The target is a SIMPL domain-containing protein from Mycobacteriales. The site spans one face of a helix and the neighbouring strands and loops, and the binder is a helical miniprotein of 92 residues. All complexes described here are modelled, and the outcomes drawn from them are predictions, not measurements.

Target sequence: MSDVEINVRGAHSVTLPPELGTVHVTLALEGPAPEPVFLAVTTALTEVKASLEARHQTGQGPVTRYSVDQVRMGSHRPWHKDGKKLPLVHTASVSVEATFADFDVLSVWVASAVGVEGLSISHLEWDLTETRRLEVERATRRHAVQDARRRAQDYADALDLGTVVVRSISDTGLNRPAPTPRAAMLAQAAPQGGGDEFSLRPQDVDVDAEVEATFVVAEK

Starting binder sequence: SNEDMIKKLLKMSDDELLDLLKEFKEKYKEEGEDYFKEFYGDDDDNEVAAYIIHVYAEEVDDAKDEKEQKKYVKRFKKFLKEVLKWLEKLNN

Each mutant is compared with the baseline, the best design up to that point. The first, E47A+V48I, is predicted to stabilize the complex and becomes the baseline. Alanine gives up a marginal contact with target R72, while isoleucine, like valine, only grazes target V71 and M73. Binder Y51 also loses its hydrogen bond to the backbone of target G74. These contacts do not explain the gain.

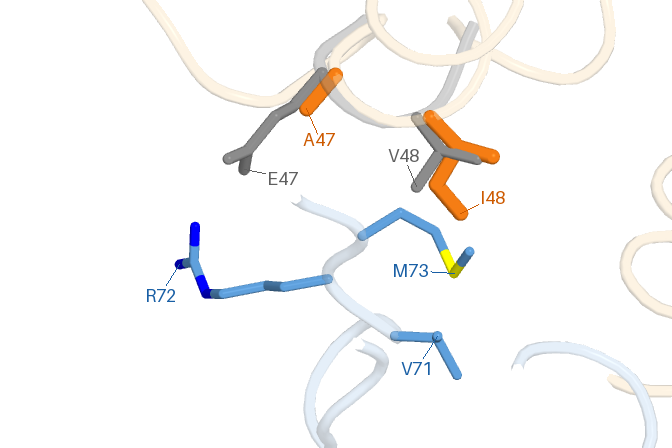
E47A+V48I beside target V71, R72 and M73, with old side chains in gray, new ones in orange and target residues in blue. Only one of the repeated predictions is pictured each time, with dashes for its possible hydrogen bonds; only those that persist from model to model count as bonds in the text.

Y51F+D62K is predicted to destabilize the complex and is set aside. Phenylalanine keeps the ring against target P34, M73 and G74 but lacks the hydroxyl that bonds to target H90. Binder position 62 makes no lasting contact with either charge. This mutant alone cannot show which replacement is responsible.

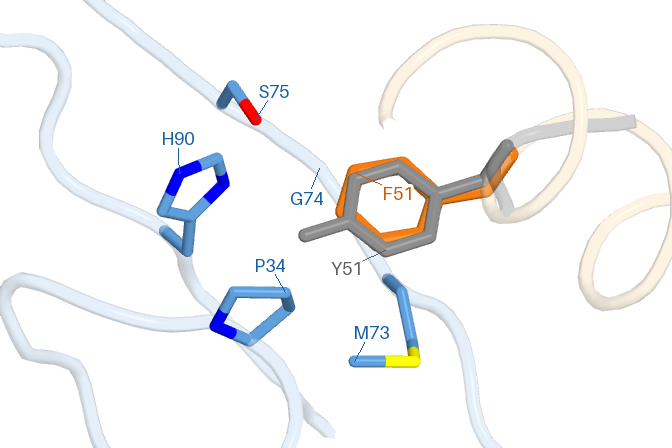
Y51F with target P34, M73, G74 and H90.

I48K+F79L is predicted to destabilize the complex severely. In the baseline, binder F79 rests against target P34, E35 and F38, and binder I48 lies near target V71 and M73. The mutant cannot be placed reliably, so the cost of removing a ring and bringing a charge near nonpolar residues is only an inference.

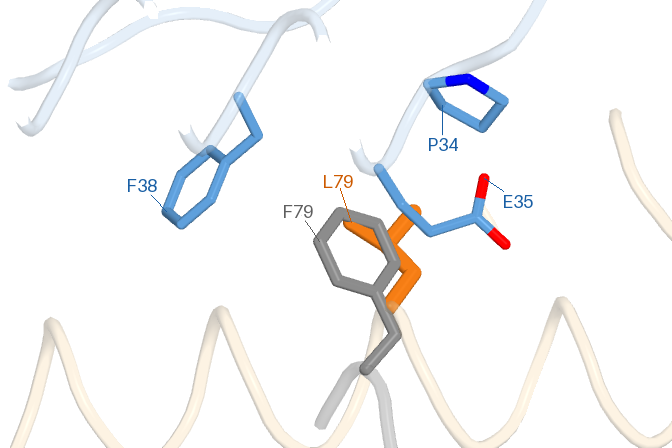
F79L with target P34, E35 and F38.

With Y51F+R75G, predicted stability is essentially unchanged, and the baseline stays. The hydrogen bond to target H90 disappears, and target E35 loses both its salt bridge with binder R75 and its hydrogen bond with binder Y56. Binder E82 now meets target L39 but approaches the like charge of target E35. The lost bonds appear dispensable here, which points to D62K as the likelier liability in Y51F+D62K.

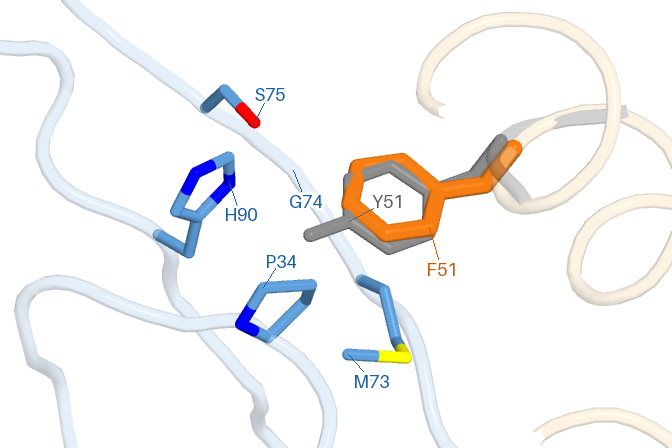
Y51F among target P34, M73, G74, S75 and H90.

For I48Y+F79R, the prediction is strong destabilization, and no dependable binding geometry emerges. Arginine would put a charge where binder F79 covers target P34 and F38, and tyrosine may crowd target V71 and M73. Either could contribute.

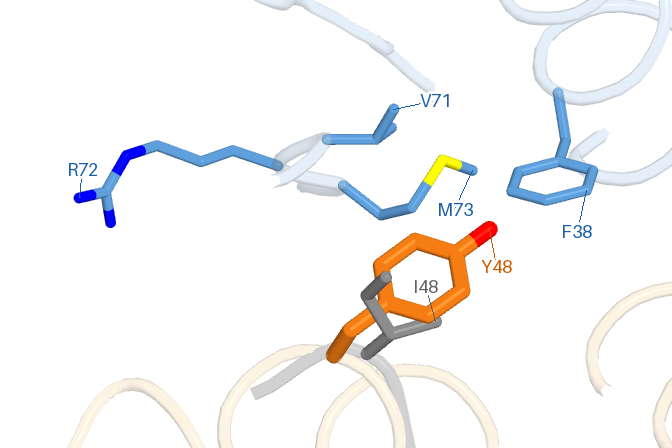
I48Y, laid onto the baseline pose, with target F38, V71, R72 and M73.

V55G+W86K is predicted to destabilize the complex greatly, leaving the binder's placement uncertain. In the baseline, binder V55 contacts target H90, and binder W86 spreads across target F38, T42, L45 and V71. Lysine probably cannot replace that broad ring surface, while glycine removes a side chain and may loosen the helix.

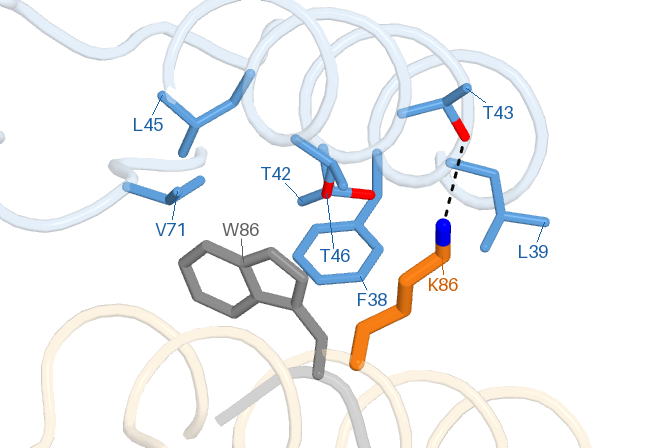
W86K with target F38, T42, L45 and V71.

F79V+W86R is predicted to destabilize the complex. Valine retains contact only with target E35. Arginine lies along target F38, L39 and T42 and hydrogen bonds to T42, T43 and the L39 backbone, but does not reach L45 or V71. The binder shifts, bringing its I48 and L87 onto target F38. The new contacts apparently fail to repay the lost aromatic packing.

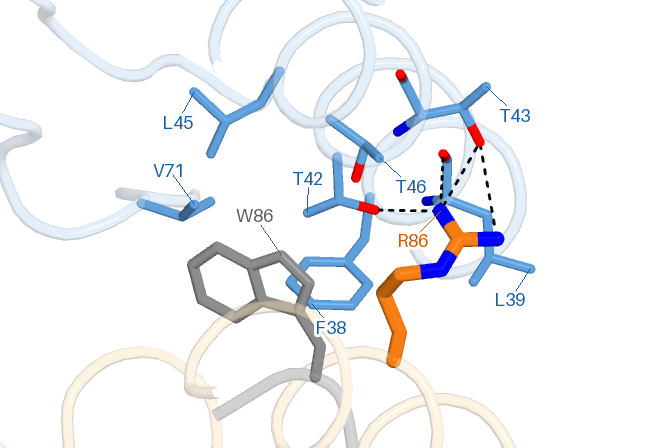
W86R with target F38, L39, T42, T43, L45 and V71.

V55G+F79T is expected to destabilize the complex sharply, and the baseline again stands. No trustworthy pose is available to inspect. Both replacements shrink nonpolar side chains, plausibly uncovering target H90 and the patch around target P34 and F38, and both suit a helix less well.

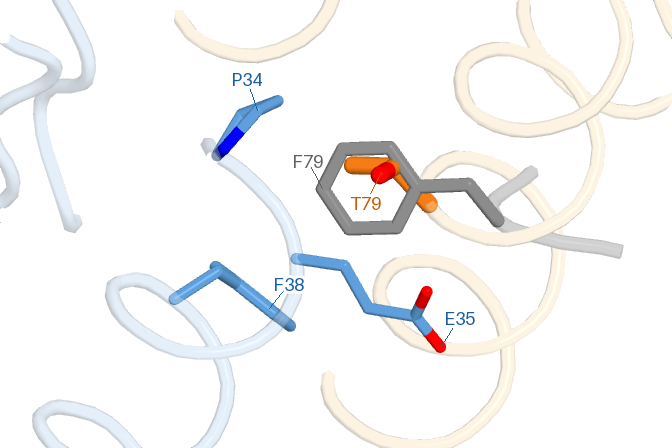
F79T with target P34, E35 and F38.

Y51S+E82F is predicted to stabilize the complex, and both replacements are carried forward. Serine trades the tyrosine's contacts for a place against target R72 and M73, with a hydrogen bond to the M73 backbone. Phenylalanine packs against target F38, which glutamate only brushes. The binder shifts: its N2 and the backbone of its A47 bond to target Q70, while its V55 leaves target H90 and its F79 leaves target P34. A closer fit to the strand may matter, as may the added ring, but this mutant does not separate them.

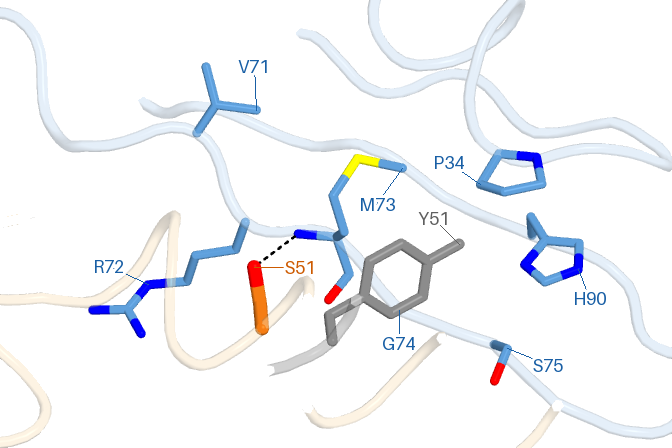
Y51S with target P34, R72, M73, G74 and H90.

For I48L+I52R, a large destabilization is predicted, with no well-defined pose. In the new baseline, binder I48 sits against target Q70 and V71, and binder I52 against target M73. A long, charged arginine at that nonpolar contact is the more obvious suspect, although leucine's different shape may also count.

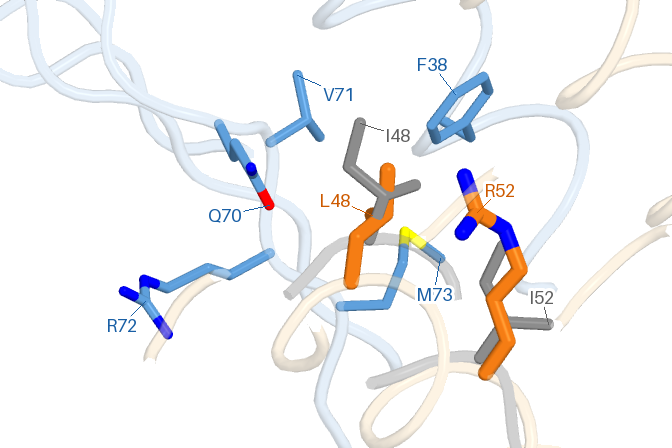
I48L+I52R with target F38, Q70, V71 and M73.

A47K+I48T is predicted to stabilize the complex and becomes the baseline. Lysine preserves the packing against target Q70 and R72 and adds a salt bridge to target D69. Threonine exchanges isoleucine's packing for a hydrogen bond to the backbone of target V71. Both positions keep their backbone bonds to target Q70. The pair seems to match the charge and available backbone groups of this stretch of the target.

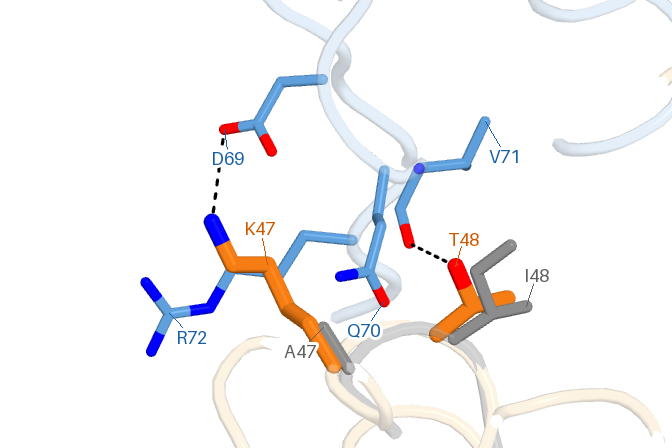
A47K+I48T with target D69, Q70, V71 and R72.

D44L+K47F is predicted to destabilize the complex and is dropped. Leucine, in a binder loop, gains contact with target L186. Phenylalanine still lies against target Q70 and R72 but cannot pair with D69. The lost salt bridge is a plausible cause, though it is not tested alone.

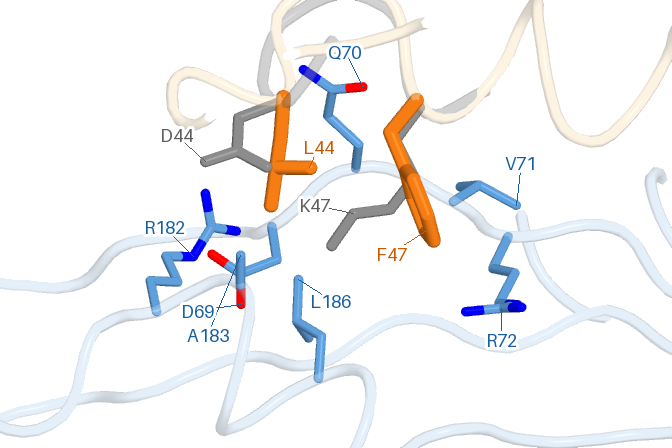
D44L+K47F with target D69, Q70, R72 and L186.

D45G+F82Y leaves predicted stability about the same and is not adopted. Binder position 45 only skims target Q70 before and after. Tyrosine meets target F38 as phenylalanine does, so the contacts change little.

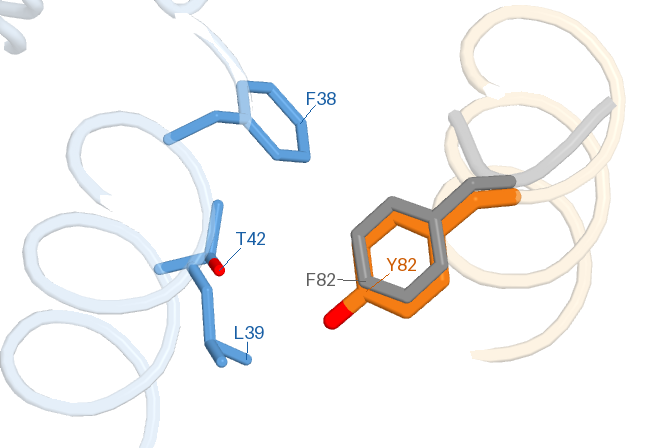
F82Y with target F38, L39 and T42.

D45T+F82V is predicted to be neutral, so the baseline holds. Threonine remains at the fringe of target Q70, and valine loses the contact with target F38. A ring at binder position 82 thus appears unnecessary in this background, hinting that Y51S matters more in Y51S+E82F.

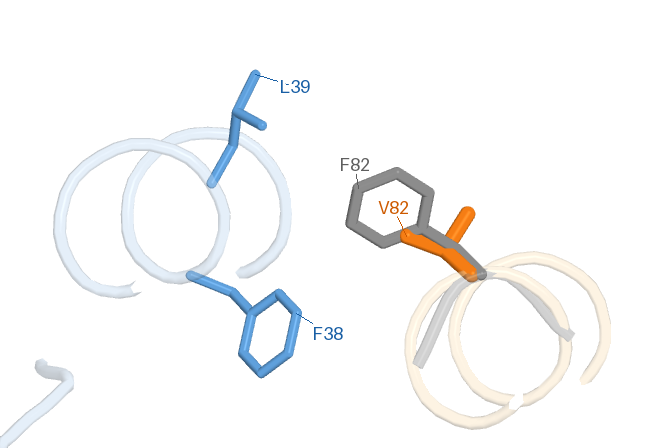
F82V with target F38 and L39.

S51E+E59F is predicted neither to stabilize nor to destabilize the complex appreciably, and is not kept. Glutamate retains the bond to the target M73 backbone and adds a salt bridge to target R72. Phenylalanine stays against target H90 without a hydrogen bond, and touches target P34 instead of L88. Meanwhile binder K47 loses target D69 and nears the like charge of target R72, and binder I52 and V55 leave target M73. Gains and losses may cancel.

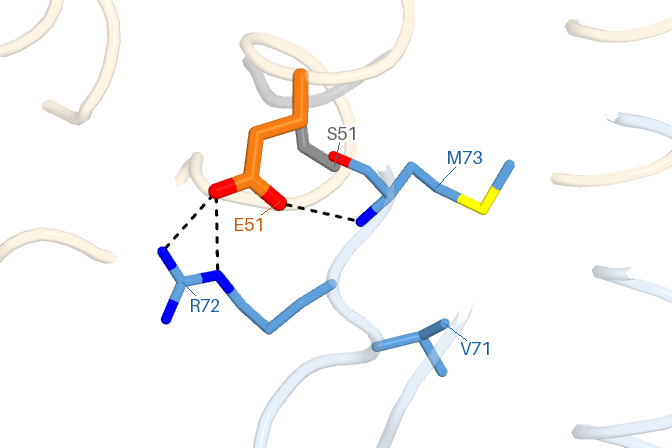
S51E with target V71, R72 and M73.

The best design is the baseline reached with A47K+I48T. It differs from the start by E47K+V48T+Y51S+E82F and is predicted, with a confidently modelled interface, to form a far more stable complex.

Final binder sequence: SNEDMIKKLLKMSDDELLDLLKEFKEKYKEEGEDYFKEFYGDDDDNKTAASIIHVYAEEVDDAKDEKEQKKYVKRFKKFLKFVLKWLEKLNN

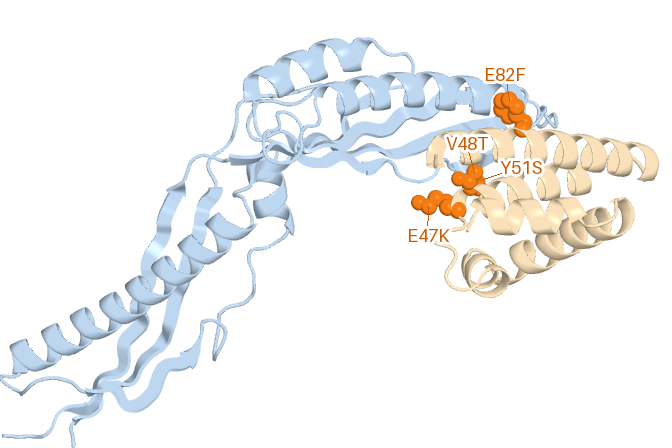
The whole final complex, with the target in pale blue, the binder in pale orange and side chains that differ from the start as orange spheres.

The predictions favor a binder that offers two kinds of surface. Facing the target helix, they favor large aromatic side chains at binder positions 79 and 86, gathered with binder V83 around target F38. Along target residues 69 to 73, they favor polar partners: a positive side chain at binder position 47 for target D69, a small hydroxyl-bearing one at 48 for the target V71 backbone, and one at 51 that can bond to the target M73 backbone. Nonpolar binder I52 and V55 cover the side chain of that methionine, and acidic binder D62 pairs with target R77 and K85 in the final pose. Binder positions 45 and 82 are tolerant.

The predictions disfavor mutants that remove the ring at binder position 79 or 86, or that carry lysine or tyrosine at 48, arginine at 52, glycine at 55, lysine at 62, or phenylalanine in place of K47. Because every mutant combines two replacements, these preferences for individual positions remain inferences.